# A minibinder against a Cytophagaceae thioredoxin family protein

A tryptophan stands just ahead of the Cys-Gly-Pro-Cys motif of this Cytophagaceae thioredoxin family protein, offering a broad indole ring to a 65-residue minibinder. All structures and changes in binding described here come from a computational model of the interface, and none is measured.

Target: MKKLLSILFLALLTLPAFAEGDGVNFFEGSFRQALAKAKKEKKMVMLDAYTSWCGPCKVLKNKVFPNKELGAYINEHFVSIGVDMEAGEGPALANMYPVEGYPTILFLDASGKIKKKVLGLPQGGAKELLGVAKNIK

Starting binder: MIILEILDYLEKRIQEEIRRYYRENPIPVKIEGEEYYQFDYDSPEGRILFRMLRIVYKLKEIVKA

Predicted structure:
């Protein structure tokens, strides 16, 4: 019995490592719920404004957001939400947060006020986006 | 309502033009040594299309109010 408990304990210790490797975690819910969560947790909001047909938007998701250092910082300080600007609540948000192209990353406070806007792919990749996020406030 | 149907049509047409414009006007970008393509966000044509789309969204909100 003690050997079985030791194996279970070791297995549980490895689970946290897999969570650190995930990059930016995206909240699954409405924008209003993301703001409410950010307010409760004393965080900001990072909004990824994209469309389903946008190739550069997929590059952002596949090559930038998976970065571990970016994810560690963003997940600690931001509630992240992706919004298809052509579907669901996207059109209403597009009126509230006008964008000049896709992707656009909006850094908002918990009240929904824009603190920073990043249009297009950050040419410095995740390192550039991390620097932008750290310089807000 | 006929006005909302017209606005829905314009929205779809503008979105199609934005998609077409982006597909036909790629510019290169390098991220971590790999080359990708993104859109030309500084072009007047792209900016006008996004302004037209924003106007349609605003009109739809006014009509629904």

The binder's first helix meets that tryptophan, target Trp53, through Ile18, Arg19 and Tyr22. Its two strands lie against target Pro56, Val59, Lys63, Leu121 and Gln123. The following loop and second helix run along the target from Tyr102 back to Pro91. Each round makes substitutions in the parent sequence, the best binder so far, and is judged against it.

Round 1. R19L/Y22L/L53R replaces two binder residues that rest on target Trp53 and a leucine that grazes target Tyr102. Relative to the parent sequence, predicted affinity is lowered. The new Arg53 reaches target Trp53 and forms a salt bridge with Glu86, but the pose shifts and neither new leucine holds a contact. Binder Ile18 and Phe39 also leave the indole, a loss the salt bridge apparently cannot repay.

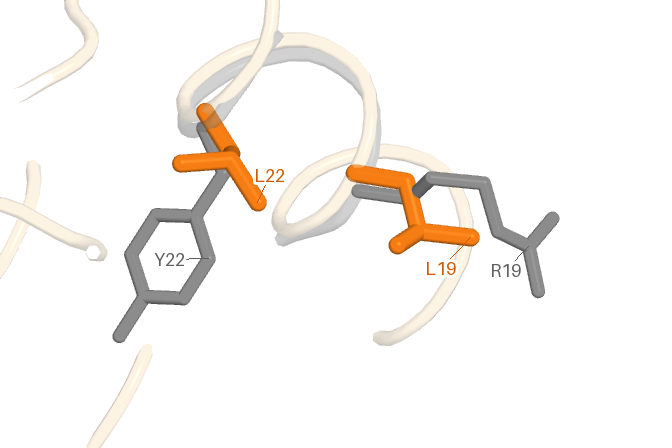
Y22L and R19L, with the old binder laid onto the new pose; close-ups show old side chains gray, new ones orange and target residues blue, though none is near enough here. Only one of the repeated predictions is pictured each time, with dashes for its possible hydrogen bonds; some don't hold up in repeat predictions, and the text doesn't count them.

Round 2. Y41F/F50N/Y57V/E61F alters the binder's loop and second helix. Tyr41 hydrogen-bonds to the backbone of target Tyr102, Phe50 covers target Val99 through Tyr102, Tyr57 lies on target Pro91 and Ala94, and Glu61 brushes Ala92 and Asn95. The variant is predicted to underperform the parent by a wide margin, and no reliable pose emerges. Removing a hydrogen-bonding hydroxyl and two rings together may leave too little to anchor it.

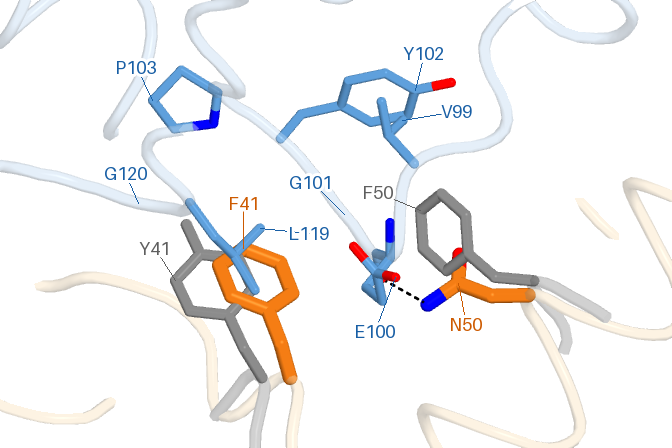
Y41F and F50N beside target Val99 to Pro103, Leu119 and Gly120.

Round 3. K58A shortens a second-helix lysine that only skims target Asn95. The predicted outcome is a gain of affinity, and this variant becomes the parent sequence. Ala58 is just as peripheral, while farther away binder Gln15 gains a hydrogen bond to target Glu86, and binder Tyr22 and Phe39 leave Trp53. Alanine favors helices and spares a flexible charge, but the contacts do not clearly explain the gain.

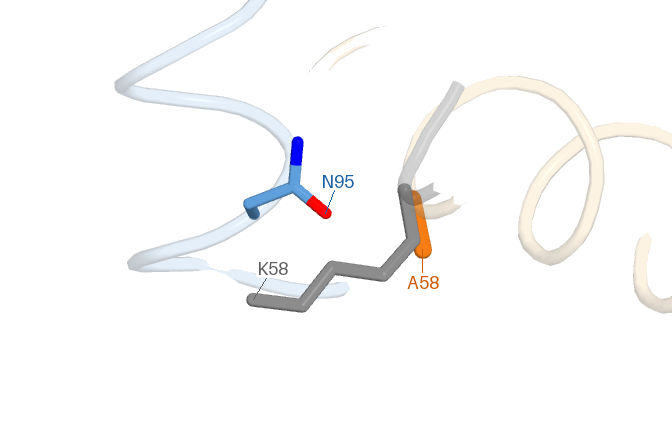
K58A near target Asn95, with the old binder laid onto the new pose.

Round 4. I14L/Q38A/F50M changes binder Ile14, which has no lasting contact, Phe50, which lies on target Glu100 and Gly101, and Gln38. The glutamine touches target Pro56, Gly120 and Leu121 and hydrogen-bonds to the Leu121 backbone. Modelled binding deteriorates sharply, leaving the binder's placement uncertain. The missing amide and ring are both plausible causes.

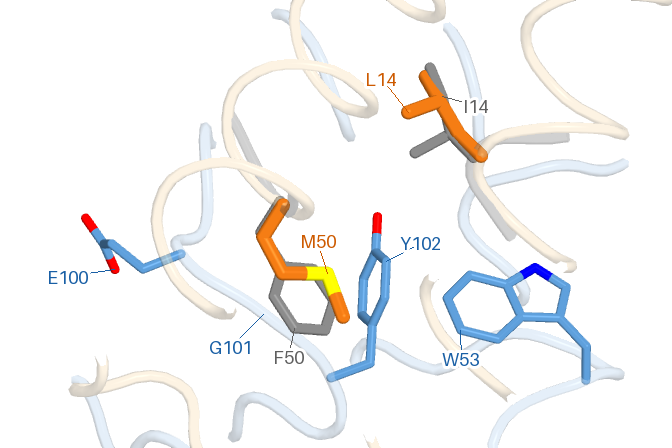
F50M and I14L near target Trp53 and Glu100 to Tyr102, with the variant laid onto the parent's pose.

Round 5. Y36V/Q38M/R47K replaces binder Tyr36, which leans on target Val59 and Lys63, along with the hydrogen-bonding Gln38 and the noncontacting Arg47. Predicted affinity is greatly lowered. Val36 keeps only target Val59, and Met38 only Leu121. Methionine has roughly the reach of glutamine but no amide, so the lost backbone bond probably contributes.

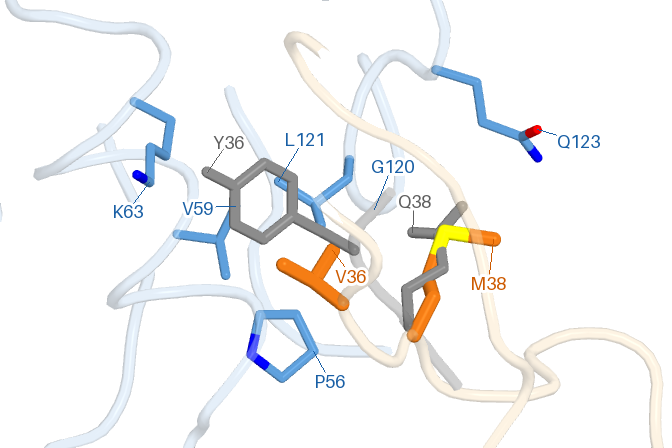
Q38M and Y36V among target Pro56, Val59, Lys63, Leu121 and Gln123.

Round 6. E17D/G46H/R54N changes two binder residues without steady contacts, plus Arg54, which rests on target Pro98. The variant is predicted to perform like the parent, which is retained. Asn54 keeps Pro98 and adds a hydrogen bond to the target's Val99 backbone, while His46 grazes Glu100 and Gly101. Any benefit may be offset by Asp17, since aspartate suits a helix less well than glutamate.

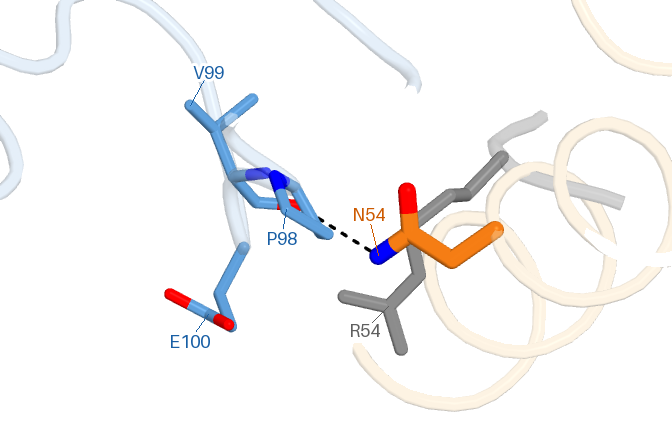
R54N beside target Pro98, Val99 and Glu100.

Round 7. F50L/R54Q/A58S/E61D runs along the second helix, where the old residues meet target Glu100 and Gly101, Pro98, Asn95, and Pro91 and Asn95, respectively. The predicted outcome is a large loss of affinity. Gln54 hydrogen-bonds to the target's Val99 backbone, and both Asp61 and the Ser58 backbone bond to Asn95. However, Leu50 gives up Gly101 and Asp61 gives up Pro91. Exposed hydrogen bonds compete with water and may not make up for poorer packing.

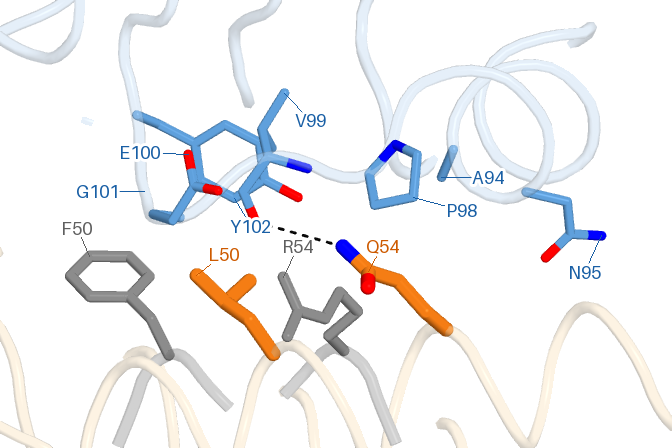
F50L and R54Q along target Ala94, Asn95 and Pro98 to Tyr102.

Round 8. K30Q/F50R/L53N/E61N touches binder Lys30, at the fringe of target Gln123 and Gly125, and Leu53, which now lies on target Trp53. It also replaces Phe50, over target Glu100 and Gly101, and Glu61, against Pro91 and Asn95. Modelled binding deteriorates severely, and no pose can be trusted. Polar side chains at binder positions 50 and 53 probably strip away a needed hydrophobic face.

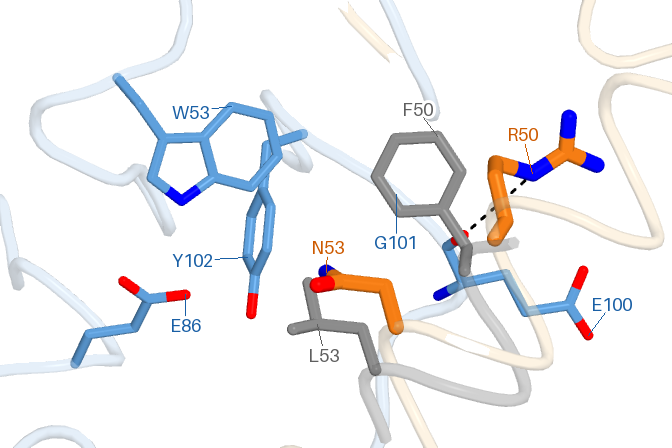
F50R and L53N near target Trp53, Glu86 and Glu100 to Tyr102.

Round 9. M1D/P28E/A58K changes the binder's noncontacting first residue, a proline that skims target Gln123, and the alanine beside target Asn95. Predicted affinity falls far below the parent's. Neither new acid engages the target, and Lys58 bonds to Asn95 through its own backbone. Restoring lysine presumably undoes round 3, and losing proline may loosen the first strand, but the contacts explain little.

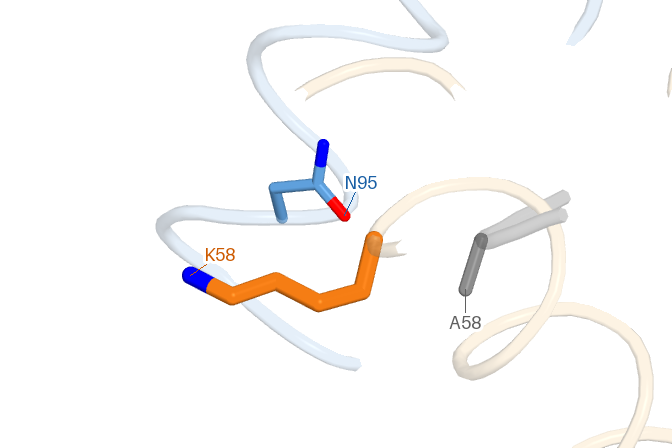
A58K beside target Asn95.

Round 10. I18V/Y41D/F50H/E61I trims binder Ile18, which lies on target Trp53, and replaces Tyr41, which spans target Gly101, Tyr102, Leu119 and Gly120. Phe50 and Glu61, touching the target as in round 8, change too. The variant is predicted to underperform badly, with no dependable docking. A short, charged aspartate seems a poor substitute for the tyrosine ring, although its share cannot be separated.

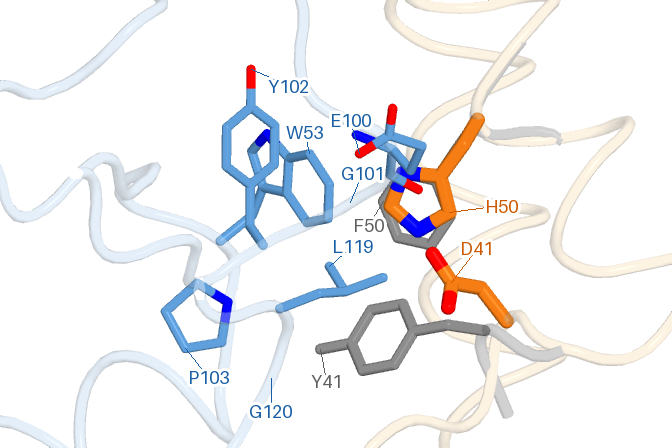
Y41D and F50H near target Trp53, Glu100 to Pro103, Leu119 and Gly120, with the variant laid onto the parent's pose.

Round 11. Q38A alone removes the binder amide that bonds to the backbone of target Leu121. The predicted outcome is a large loss of affinity. Ala38 retains target Pro56 but reaches neither Gly120 nor Leu121. This isolates Gln38 as important in this parent, probably because it ties the second strand to that target loop.

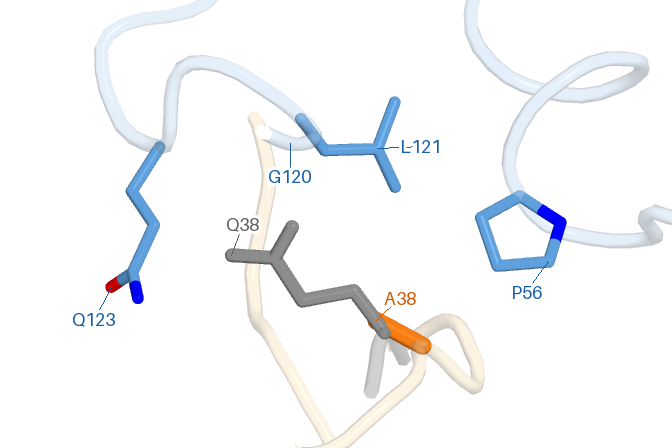
Q38A among target Pro56, Gly120, Leu121 and Gln123.

Round 12. I31F/Y36V/Y37P/R54N mainly reworks the binder's strands. Ile31 touches target Lys63, Val64 and Gly125, Tyr36 touches Val59 and Lys63, Tyr37 brushes Pro56 and Leu121, and Arg54 meets Pro98. Modelled binding holds steady, and the parent stays. Phe31 extends to target Val59, Leu121 and Gln123 as well, Val36 settles on Pro56, Val59 and Leu121, and Pro37 and Asn54 make only light contact. The broader packing may be cancelled by placing proline in a strand.

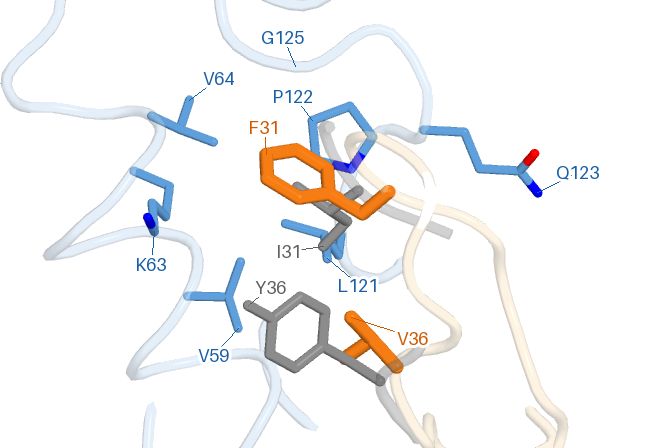
I31F and Y36V near target Val59, Lys63, Val64, Leu121 and Gly125, with the old binder laid onto the new pose.

Round 13. M1N/G46H/R54N changes binder Met1 and Gly46, both clear of the target, and Arg54, on target Pro98. Predicted affinity is raised, and the variant becomes the parent sequence. Asn54 bonds to the target's Val99 backbone, His46 grazes Glu100 and Gly101, and binder Tyr22 returns to Trp53. Round 6 differs only in carrying E17D instead of M1N. Neither site contacts the target, so the difference may lie within the binder itself.

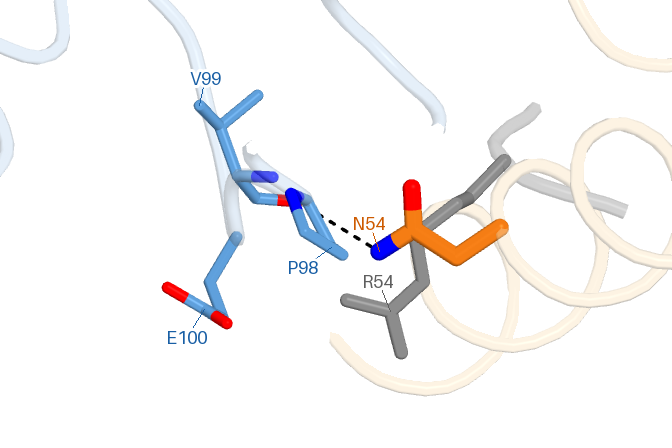
R54N against target Pro98, Val99 and Glu100.

Round 14. R13K/I14L/R23E/I31F combines three noncontacting positions in the first helix with Ile31, which in this parent touches only target Gln123. The variant is predicted to outperform the parent and replaces it. Phe31 spreads across target Val59, Lys63, Val64, Leu121, Gln123 and Gly125, and binder Tyr36 gains Pro56 and Leu121. The helix substitutions remain out of contact. A ring filling this largely nonpolar patch is the likeliest explanation, though it is never tested alone.

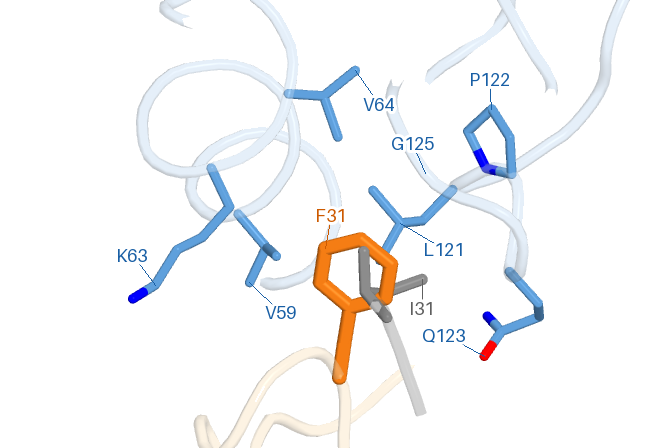
I31F among target Val59, Lys63, Val64, Leu121, Gln123 and Gly125.

Round 15. R19N/F31M/Y36F/Y57F replaces binder Arg19, on target Trp53, and the broadly packed Phe31. It also removes the hydroxyls of Tyr36, which bonds to target Gln123, and Tyr57, which lies on target Pro91, Ala94 and Asn95. The predicted outcome is a large loss of affinity. Asn19 bonds to the Trp53 backbone, but Met31 loses target Val59, Lys63 and Gln123, Phe36 lacks the hydrogen bond, and Phe57 moves to Glu86. Similar hydrophobicity apparently does not preserve the fit.

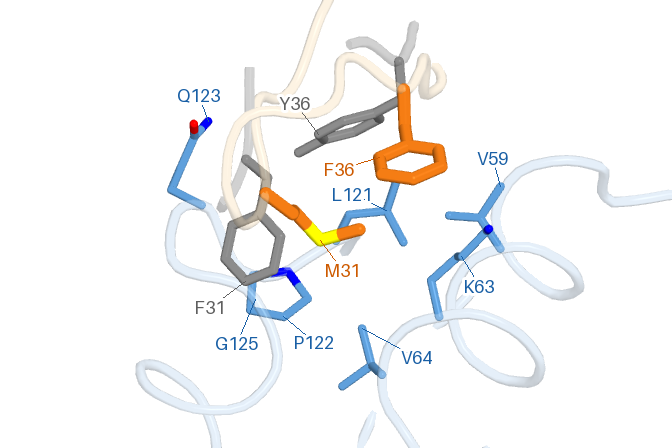
F31M and Y36F near target Val59, Lys63, Val64, Leu121 and Gln123, with the old binder laid onto the new pose.

Round 16. Y36I/Y57R/A58K/E61F replaces the same two binder tyrosines, plus Ala58, near target Asn95, and Glu61, on target Ala92 and Asn95. Modelled binding deteriorates. Ile36 holds only target Val59, while Arg57 keeps Pro91 and Ala94 and bonds to the Met85 backbone. Lys58 and Phe61 both meet Asn95. Reduced coverage at position 36 and the returning lysine may each contribute.

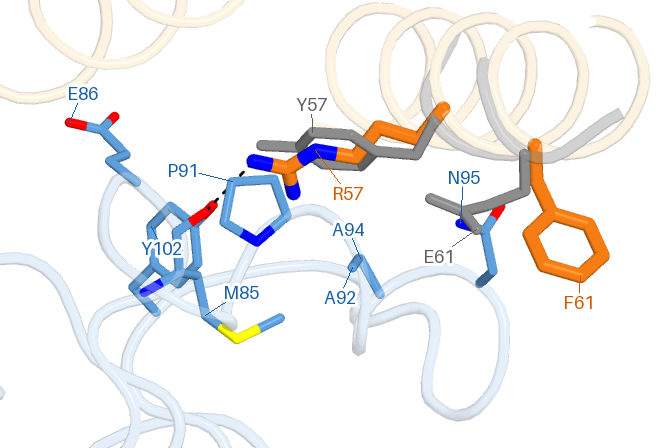
Y57R and E61F near target Met85, Pro91, Ala92, Ala94 and Asn95.

Round 17. Q38A/F39P/F50M changes binder Gln38, now only brushing target Pro56 and Gln123, Phe39, which covers target Trp53, Cys54, Pro56 and Tyr102, and Phe50, over Val99 to Tyr102. Predicted affinity is neither raised nor lowered, and the parent is kept. Ala38 and Pro39 touch only Pro56, but Met50 preserves the phenylalanine's contacts, and binder Tyr22 picks up target Cys54 and Tyr102. Unlike in round 11, Gln38 has no backbone bond to lose, which may explain the tolerance.

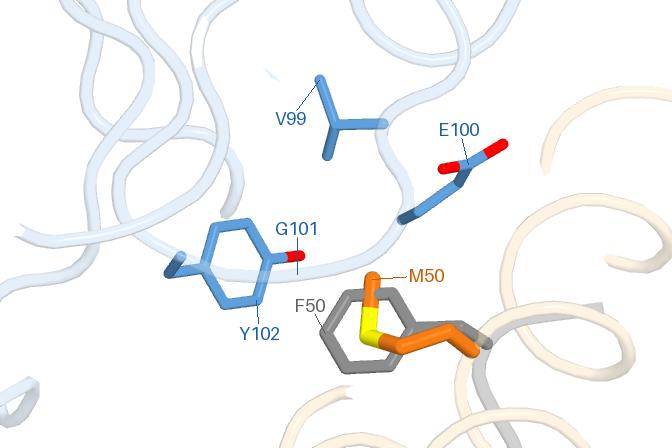
F50M along target Val99 to Tyr102.

Round 18. Y36V/R47K/Y57R replaces the noncontacting binder Arg47 and two tyrosines. Tyr36 touches target Pro56, Val59, Leu121 and Gln123, and Tyr57 touches Pro91, Ala94 and Asn95. The variant is predicted to underperform the parent heavily. Val36 keeps only Val59, and Arg57 keeps Ala94 while bonding to the target's Met85 backbone. One new bond seems a poor exchange for two packed rings.

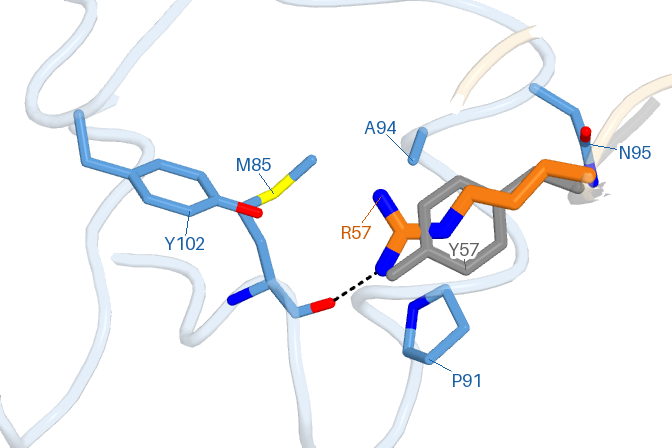
Y57R near target Met85, Pro91, Ala94, Asn95 and Tyr102.

The best design overall comes from round 14 and carries M1N/R13K/I14L/R23E/I31F/G46H/R54N/K58A. Its interface is modelled with confidence, and it is predicted to bind far better than the starting binder.

Final binder: NIILEILDYLEKKLQEEIRRYYEENPIPVKFEGEEYYQFDYDSPEHRILFRMLNIVYALKEIVKA

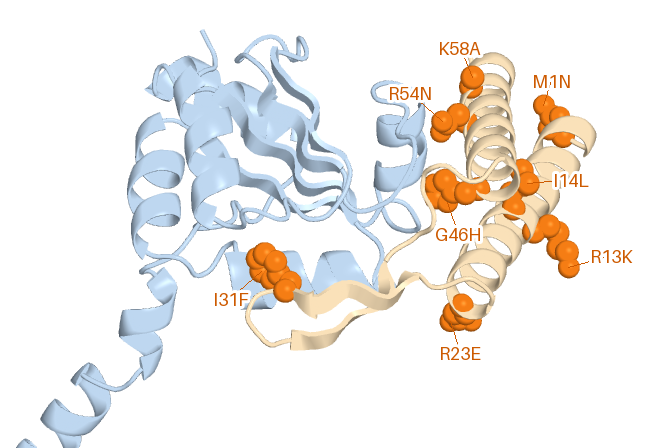
The final complex, with the target pale blue, the binder pale orange and side chains that differ from the start as orange spheres.

The predictions favor a binder that lays aromatic rings along this target and pins its backbone with hydrogen bonds. Binder Phe31 fills the patch around target Val59, Val64 and Leu121, with Tyr36 bonding to Gln123 and Glu34 pairing with Lys63. Binder Ile18, Arg19, Tyr22 and Phe39 surround target Trp53. Tyr41, His46 and Asn54 bond to the backbone of target Tyr102, Glu100 and Val99, respectively. Position 50 suits phenylalanine, with methionine tolerated in one combination, and binder Tyr57 and Glu61 cover the target helix from Pro91 to Asn95.

Only two preferences rest on single substitutions: alanine over lysine at binder position 58, and glutamine over alanine at 38 while it bonds to target Leu121. From the combined substitutions, the predictions argue against polar residues at 50, replacing Tyr41, Tyr57 or Glu61, shrinking Tyr36 in most settings, and trading close packing for exposed hydrogen bonds.